Reshaping a minibinder against an HNH nuclease domain protein

An arginine on a strand of the target sat at the heart of this binding site, offering both a charged tip for pairing and a long stem for packing. The target was an HNH nuclease domain-containing protein from Streptomycetaceae, and the binder was a 70-residue miniprotein.

Target sequence: MAEQQTQQPVPWAALATDASTVERYRSRVYDRGPDRCAFWLGAISDSGHGKLRAGSRKSGTSRVVTVHVLGYVIEHGAAALPEGHVVRHTCDESSCQLTSHWVAGQRLDNIRDYYARSHRAGHALNDVRGPDGRAVAIRDAILGALATGADVEAAIATAIAAGNPSGASQDTLF

Starting binder: HLKRYRIRIYVFANDDEDRLRVLEGEVEAETPQEAPQKAERILIAVLAAQGEDFDNFATQYDATYLEDLP

A model of the two together, with the target as the first chain:
Amino acid sequence: MAEQQTQQPVPWAALATDASTVERYRSRVYDRGPDRCAFWLGAISDSGHGKLRAGSRKSGTSRVVTVHVLGYVIEHGAAALPEGHVVRHTCDESSCQLTSHWVAGQRLDNIRDYYARSHRAGHALNDVRGPDGRAVAIRDAILGALATGADVEAAIATAIAAGNPSGASQDTLF
Amino acid sequence: HLKRYRIRIYVFANDDEDRLRVLEGEVEAETPQEAPQKAERILIAVLAAQGEDFDNFATQYDATYLEDLP
């Protein structure tokens, strides 16, 4: 039998309405306006997804959650995330917190479509560092630029460019 | 009828919300819902042995089915 992942149930309705949880979530999102990926500034797992401590032991809701799923249920309510559904990024940016870039649904398993999207330079699926390396590089660039007062958008662009497939075009100069 | 599951546990201490810890192991359980429950009991015991209180931590458990046991 193939590998199948199962997670312990998460009390999404309680978490999405917990003010402390919502505040902690929102404080770690770097918002760039309505048409560009918002980036997660907190802890990033080896899948490139953000993780956050949510809820409390006192209320029985204490969980580590995947942040784009939390953001989805904050925006749309827990009823919008049926059992067995996942929240996917239409931008393919694993740490993205922009609500318009999320869609709930069944797992996508079209390998051919995945490879077609990954050919463009700068695209998240084409990043040579993998999704976790990309997400961490972008997060650290934002945090660094904010700390020094530098141009955050330039720092993001530089971090993305560093993940482009390198150098082979340079070899053709000879 | 027992099965083997790989468990991943994502952990934050309440006083260090930026340091994600990842723990891995295997458990034997009859159902996919039981596997995270067993992992939680193991984690509680491990923390207690280290002098730590589980109530100071938040967790997420991912269980992956591996095989049926005889």
């Amino acid at each position: 039998m193939a590998e199948q992942q199962t997670q312990q149930p998460v009390p999404w309705a309680a978490l999405a309405t917990d003010a402390s949880t919502v505040e902690r979530y929102r404080s770690r999102v770097y918002d760039r306006g309505p048409d560009r990926c918002a980036f997660w500034l907190g802890a990033i797992s080896d899948s490139g997804h953000g993780k956050l401590r949510a809820g409390s032991r006192k209320s029985g809701t204490s969980r580590v959650v995947t942040v784009h799923v939390l953001g989805y249920v904050i925006e749309h309510g827990a009823a919008a995330l049926p059992e067995g559904h996942v929240v996917r990024h239409t931008c393919d940016e694993s740490s993205c917190q922009l609500t318009s870039h999320w869609v709930a649904g069944q797992r996508l398993d079209n390998i051919r479509d995945y490879y077609a999207r990954s050919h463009r330079a700068g695209h998240a699926l084409n990043d040579v560092r993998g999704p976790d390396g990309r997400a961490v590089a972008i997060r650290d660039a934002i945090l660094g630029a904010l700390a020094t007062g530098a141009d955050v958008e330039a720092a993001i662009a530089t971090a993305i460019a560093a993940g482009n497939p390198s150098g082979a075009s340079q070899d053709t100069l000879f | 009828h027992l099965k083997r599951y790989r468990i991943r546990i994502y952990v934050f201490a309440n006083d260090d919300e930026d340091r994600l810890r990842v723990l891995e192991g295997e458990v034997e359980a009859e159902t996919p819902q039981e596997a995270p429950q067993k992992a939680e009991r193991i984690l509680i015991a491990v923390l207690a042995a280290q002098g730590e209180d589980f109530d100071n931590f938040a967790t997420q458990y991912d269980a992956t089915y591996l095989e049926d046991l005889p």

That arginine was the target's Arg53, which formed a patch with Lys51, Leu52 and Val64 against the binder's first strand. The binder's third strand made backbone hydrogen bonds with target Val64 and with the target's glutamine-rich N-terminal segment. All structures and effects on binding described here were computed from a model's assessment of the interface, and none was measured. Each variant was compared with its parent, the best design up to that point.

1. The first mutation was Tyr61 to Phe, on the binder's third strand, where the tyrosine lay against target Gln8. Predicted affinity fell. The variant could not be placed reliably on the target, so there were no new contacts to read. Because the two side chains differ only by a hydroxyl, that polar group probably suited the glutamine-rich surroundings.

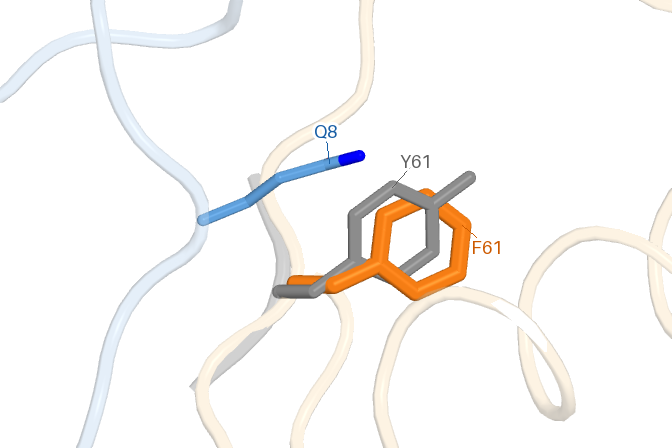
Tyr61 to Phe, overlaid on the parent's pose near target Gln8, with the old side chain in gray, the new one in orange and the target in blue. Here and below, any dashes link polar atoms that lie close in one sampled model; some don't hold up in repeat predictions, and the text doesn't count them.

2. Glu17 to Asn changed a binder loop residue that formed salt bridges with target Arg24, Arg28 and Arg53. The mutation was predicted to be deleterious, and the binding geometry became uncertain. Asparagine is shorter than glutamate and uncharged, so it may have given up the attraction to this arginine cluster without offering the loop anything in return.

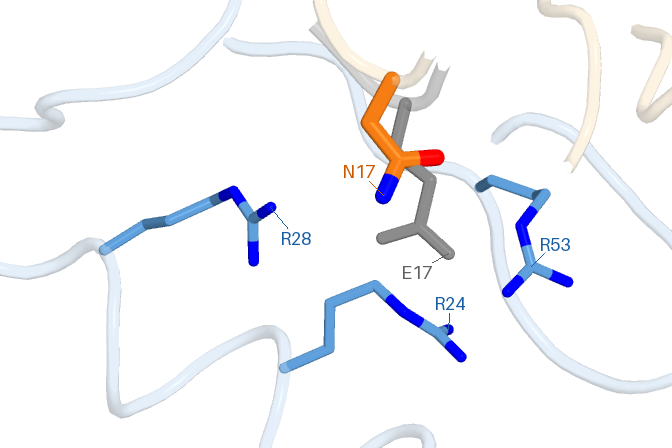
Glu17 to Asn, superimposed on the parent's pose, with target Arg24, Arg28 and Arg53.

3. On the binder's first strand, Phe12 to Tyr added a hydroxyl to a ring that nestled among target Ala43, Lys51, Leu52, Arg53 and Val64. This lowered predicted affinity, and no dependable arrangement of the complex emerged. The stems of lysine and arginine can join aliphatic residues in making a greasy surface, and this one probably had little room for a longer side chain with a polar tip.

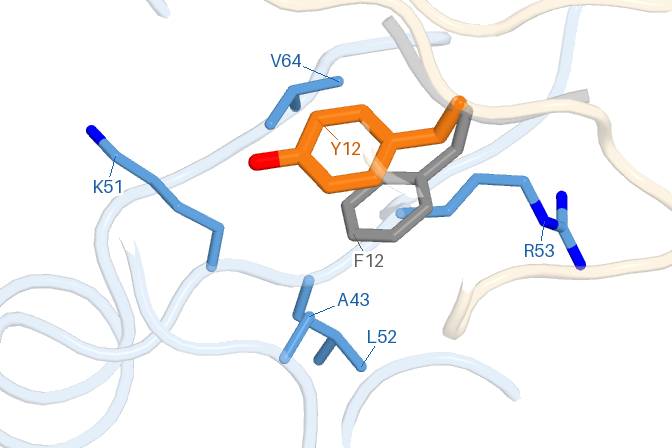
Phe12 to Tyr, laid onto the parent's pose among target Ala43, Lys51, Leu52, Arg53 and Val64.

4. Asp62 to Lys reversed a charge on the binder's third strand, where the aspartate hydrogen-bonded to target Gln7. Predicted affinity dropped. With the variant's position left in doubt, any explanation is tentative, but a long, flexible, positive side chain may have been a poor partner for this stretch of the target.

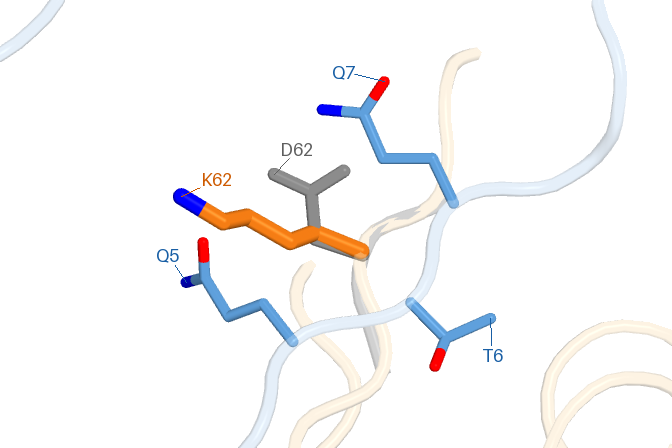
Asp62 to Lys, overlaid on the parent's pose beside target Gln5, Thr6 and Gln7.

5. Farther along the same strand, Thr64 to Glu replaced a residue that rested on target Glu3. The change was predicted to be deleterious and yielded no trustworthy model of the complex. Threonine branches at its beta carbon, a shape that favors extended strands, and losing it may have loosened this end of the binder. Repulsion from target Glu3 could have added to the cost.

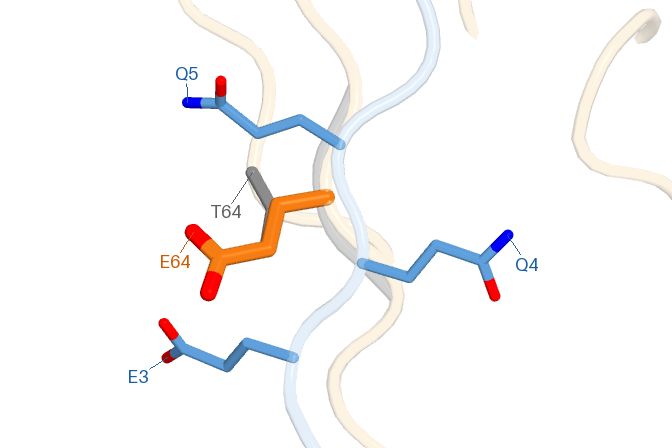
Thr64 to Glu, superimposed on the parent's pose near target Glu3, Gln4 and Gln5.

6. Asp62 to Tyr put an aromatic ring in place of the binder's hydrogen-bonding partner for target Gln7. Predicted affinity fell, and the starting design remained the parent. The modelled placement was too uncertain to show why. One possibility is that the hydroxyl-tipped ring found no fit that made up for the aspartate's hydrogen bond.

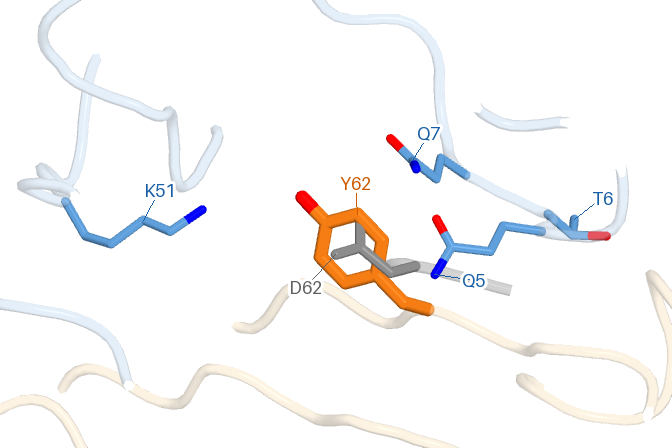
Asp62 to Tyr, with target Gln5, Thr6, Gln7 and Lys51.

7. Pro36 to Leu altered the binder's helix at a point where the proline pressed against target Gln8. Predicted affinity rose sharply, and this variant became the parent. The leucine only grazed target Thr6, Gln7 and Gln8, so direct contacts did not explain the gain. A likelier cause lay within the binder: proline lacks the backbone NH needed for helical hydrogen bonding, whereas leucine favors helices and may have steadied the surface facing the target's N-terminal segment.

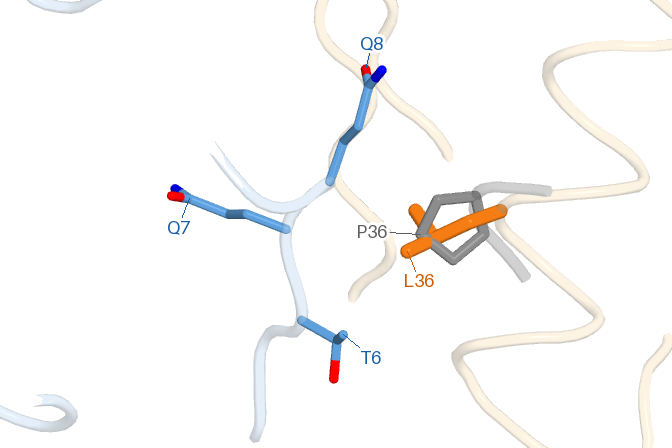
Pro36 to Leu, beside target Thr6, Gln7 and Gln8.

8. Phe54 to Gln changed a binder loop residue that leaned on target Arg57 and hydrogen-bonded to it through the backbone. The mutation was predicted to be strongly deleterious, leaving no well-defined binding mode. Glutamine has the same backbone atoms to offer, which points to the ring as the important loss. An aromatic face makes a good platform for arginine and may also have held the loop in position.

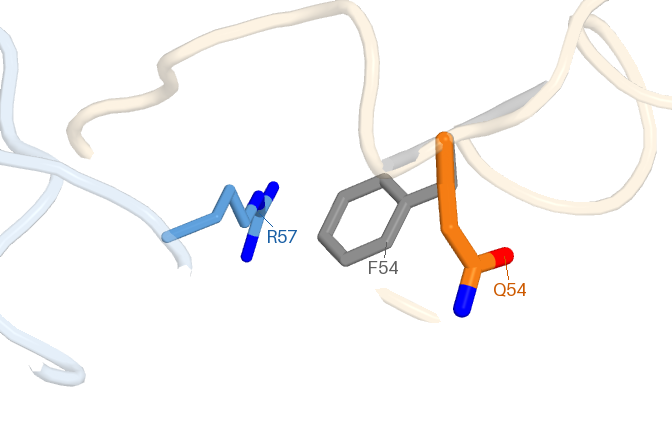
Phe54 to Gln, laid onto the parent's pose next to target Arg57.

9. Thr64 to Lys introduced a positive charge on the binder's third strand, where the parent's threonine only brushed target Gln4 and Gln5. Predicted affinity fell steeply, and the binder could not be positioned with confidence. Such light contacts did not account for so large an effect. Since both glutamate and lysine had been unfavorable here, threonine's preference for strands seemed a better explanation than charge.

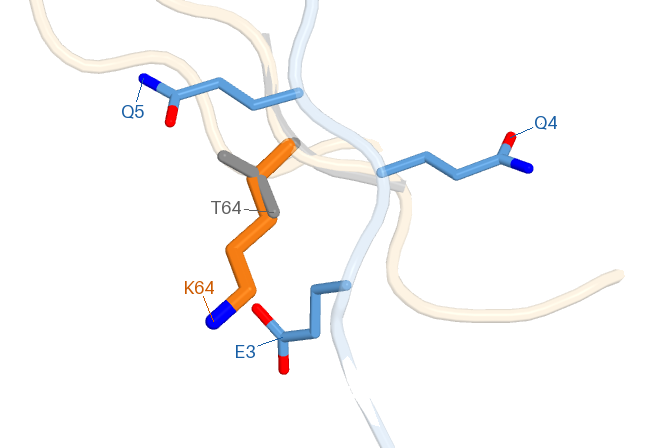
Thr64 to Lys, overlaid on the parent's pose with target Glu3, Gln4 and Gln5.

10. This variant combined Tyr10 to Phe with Thr59 to Ile. On the binder's first strand, Tyr10 lay against target Lys51 and Val64, while on the third, Thr59 paired backbone to backbone with that same valine. Together the mutations were predicted to be highly deleterious, and the resulting complex was unreliable. Each removed a hydroxyl near the central patch, which may have mattered, but this variant alone could not apportion the loss.

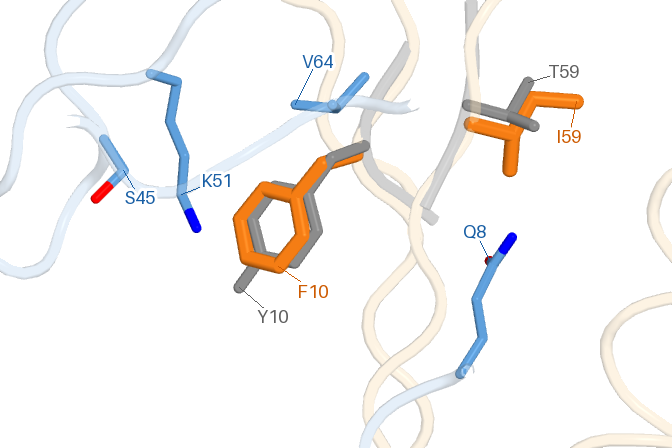
Tyr10 to Phe and Thr59 to Ile, with target Gln8, Ser45, Lys51 and Val64.

11. Thr64 to Ser trimmed a methyl group from the binder residue that lightly touched target Gln4 and Gln5. A large fall in predicted affinity followed, with no convincing placement on the target. Serine keeps the hydroxyl but, like glutamate and lysine, lacks the beta branch. That shared feature strengthened the inference that threonine helped keep the strand in shape for pairing with the target.

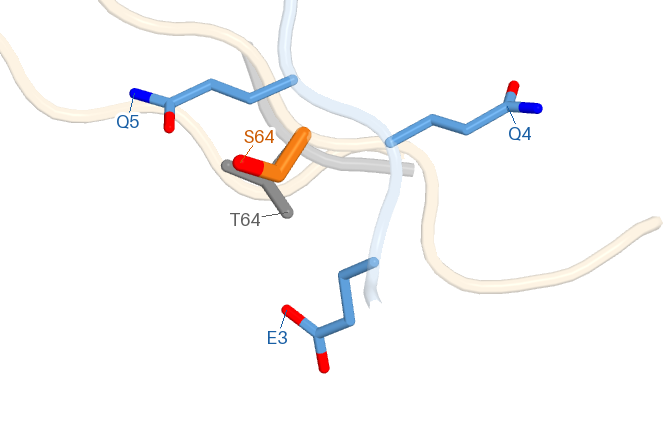
Thr64 to Ser, superimposed on the parent's pose beside target Glu3, Gln4 and Gln5.

12. Glu17 to Pro came together with Leu36 to Glu. In the parent, the loop glutamate formed salt bridges with target Arg24 and Arg53 and rested against the latter, while the helix leucine skimmed target Thr6, Gln7 and Gln8. Predicted affinity dropped sharply. Pro17 made only slight contact with target Arg53, as did Glu36 with target Gln7. The binder also shifted: its Pro32 came off target Thr6, and its Tyr61 lost both packing and backbone pairing with target Gln8. The grip on the N-terminal segment had apparently loosened, though either mutation could have been responsible.

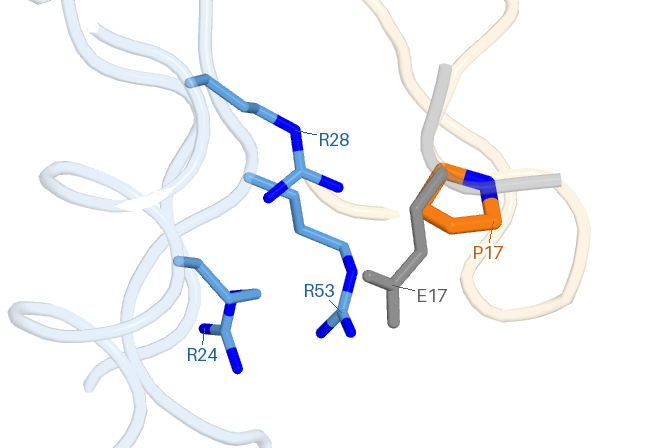
Glu17 to Pro in the double variant, with target Arg24, Arg28 and Arg53.

13. Glu17 to Pro was then made alone, again replacing the binder's salt-bridge partner for target Arg24 and Arg53. It was predicted to be beneficial and joined Leu36 in the new parent. Proline scarcely reached target Arg53, so the contacts did not explain the improvement. Its ring restricts the backbone and may have settled the loop in a useful shape, a compensation asparagine could not offer. The result also implicated Leu36 to Glu in the previous variant's decline.

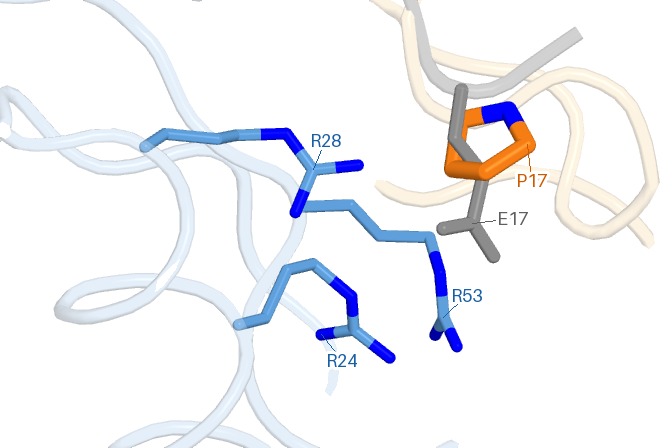
Glu17 to Pro alone, near target Arg24, Arg28 and Arg53.

14. Tyr10 to Phe, now by itself, removed the hydroxyl from a first-strand ring that sat against target Lys51. Predicted affinity declined. The phenylalanine still met Lys51, but elsewhere binder Phe54 lost its packing against target Arg57, while binder Asp55 gained a backbone hydrogen bond to that arginine. The local contacts gave no clear reason, although the hydroxyl may have suited the polar rim of the patch.

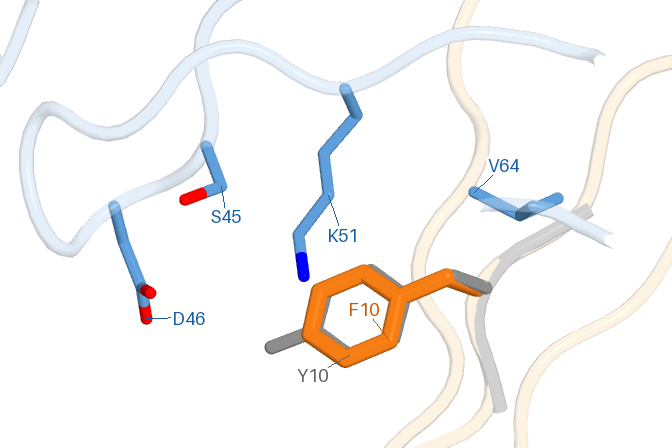
Tyr10 to Phe, with target Ser45, Asp46, Lys51 and Val64.

15. Phe12 to Ile was paired with Asp62 to Phe. Binder Phe12 contacted target Ala43, Lys51, Leu52, Arg53 and Val64, and binder Asp62 lay against target Gln5 and Gln7, hydrogen-bonding to the latter. Predicted affinity rose substantially, and both mutations were carried forward. Ile12 covered the same patch apart from Ala43, and Phe62 rested on both glutamines without the hydrogen bond. Elsewhere, binder Asp18 and Leu36 settled against target Gly42 and Gln7, respectively, and binder Thr59 gained a hydrogen bond to target Arg57. Hydrogen bonds from binder Phe54 to target Arg57 and from binder Gln60 to target Lys51 disappeared, as did the packing of binder Ala58 against target Arg63. Both new side chains are nonpolar, suit strands and lack the hydroxyl of the tyrosines tried earlier. That may have improved the fit, but neither mutation could be credited separately.

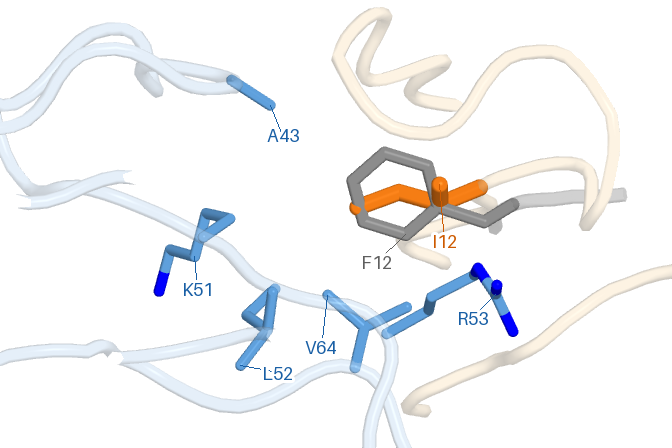
Phe12 to Ile, among target Ala43, Lys51, Leu52, Arg53 and Val64.

16. Val11 to Tyr enlarged a residue on the binder's first strand that made only glancing contact with target Val64. The mutation was predicted to be neutral, and the parent was kept. Tyrosine likewise hardly touched Val64. Binder Tyr10 gained a hydrogen bond to target Asp46 but lost its packing on Val64, and binder Phe54 and Asp55 made backbone hydrogen bonds to target Arg57 as binder Thr59 lost its own bond to it. Binder Gln60 also let go of the backbone of target Gln8. These exchanges may have roughly cancelled.

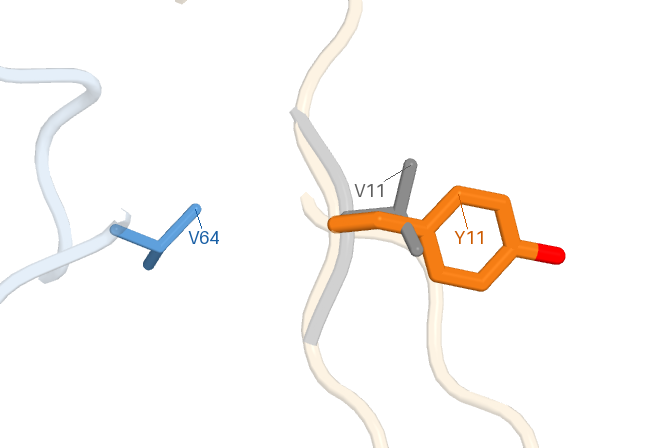
Val11 to Tyr, beside target Val64.

The best design overall was variant 15, which carried Phe12 to Ile, Glu17 to Pro, Pro36 to Leu and Asp62 to Phe. Its predicted affinity was far above that of the starting binder, and its interface was modelled with confidence.

Final binder: HLKRYRIRIYVIANDDPDRLRVLEGEVEAETPQEALQKAERILIAVLAAQGEDFDNFATQYFATYLEDLP

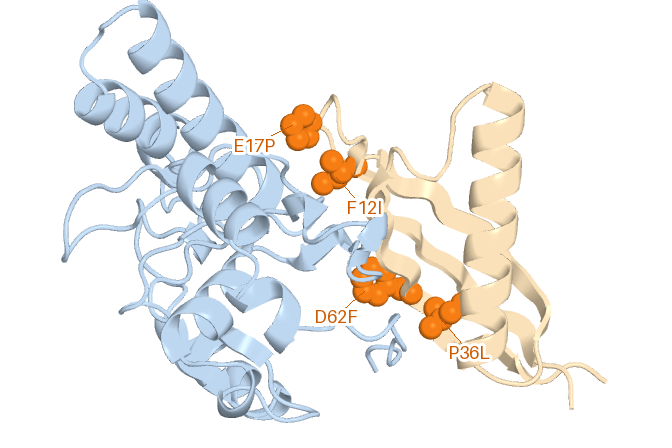
The whole final complex, with the target in pale blue, the binder in pale orange and the side chains that differ from the start as orange spheres.

Against this target, the predictions favor a binder that combines backbone pairing with a nonpolar contact patch. Binder Thr59, Tyr61 and Ala63 paired with the backbone of target Val64, Gln8 and Thr6, respectively, while binder Tyr10 and Ile12 covered the surface around target Lys51, Arg53 and Val64. Salt bridges joined binder Arg6, Arg8 and Asp18 to target Glu3, Asp46 and Arg28, though no variant tested them.

On the binder, the favored side chains are tyrosines at 10 and 61, an aromatic ring at 54 for target Arg57, and a beta-branched threonine at 64. Isoleucine at 12 and phenylalanine at 62 are favored as a pair. Proline at 17 and leucine at 36 probably help by shaping the loop and the helix. The predictions argue against tyrosine at 12 or 62, lysine at 62, asparagine at 17, and proline or glutamate at 36. They also discourage removing the hydroxyl at 10 or 61, the ring at 54 or the branch at 64.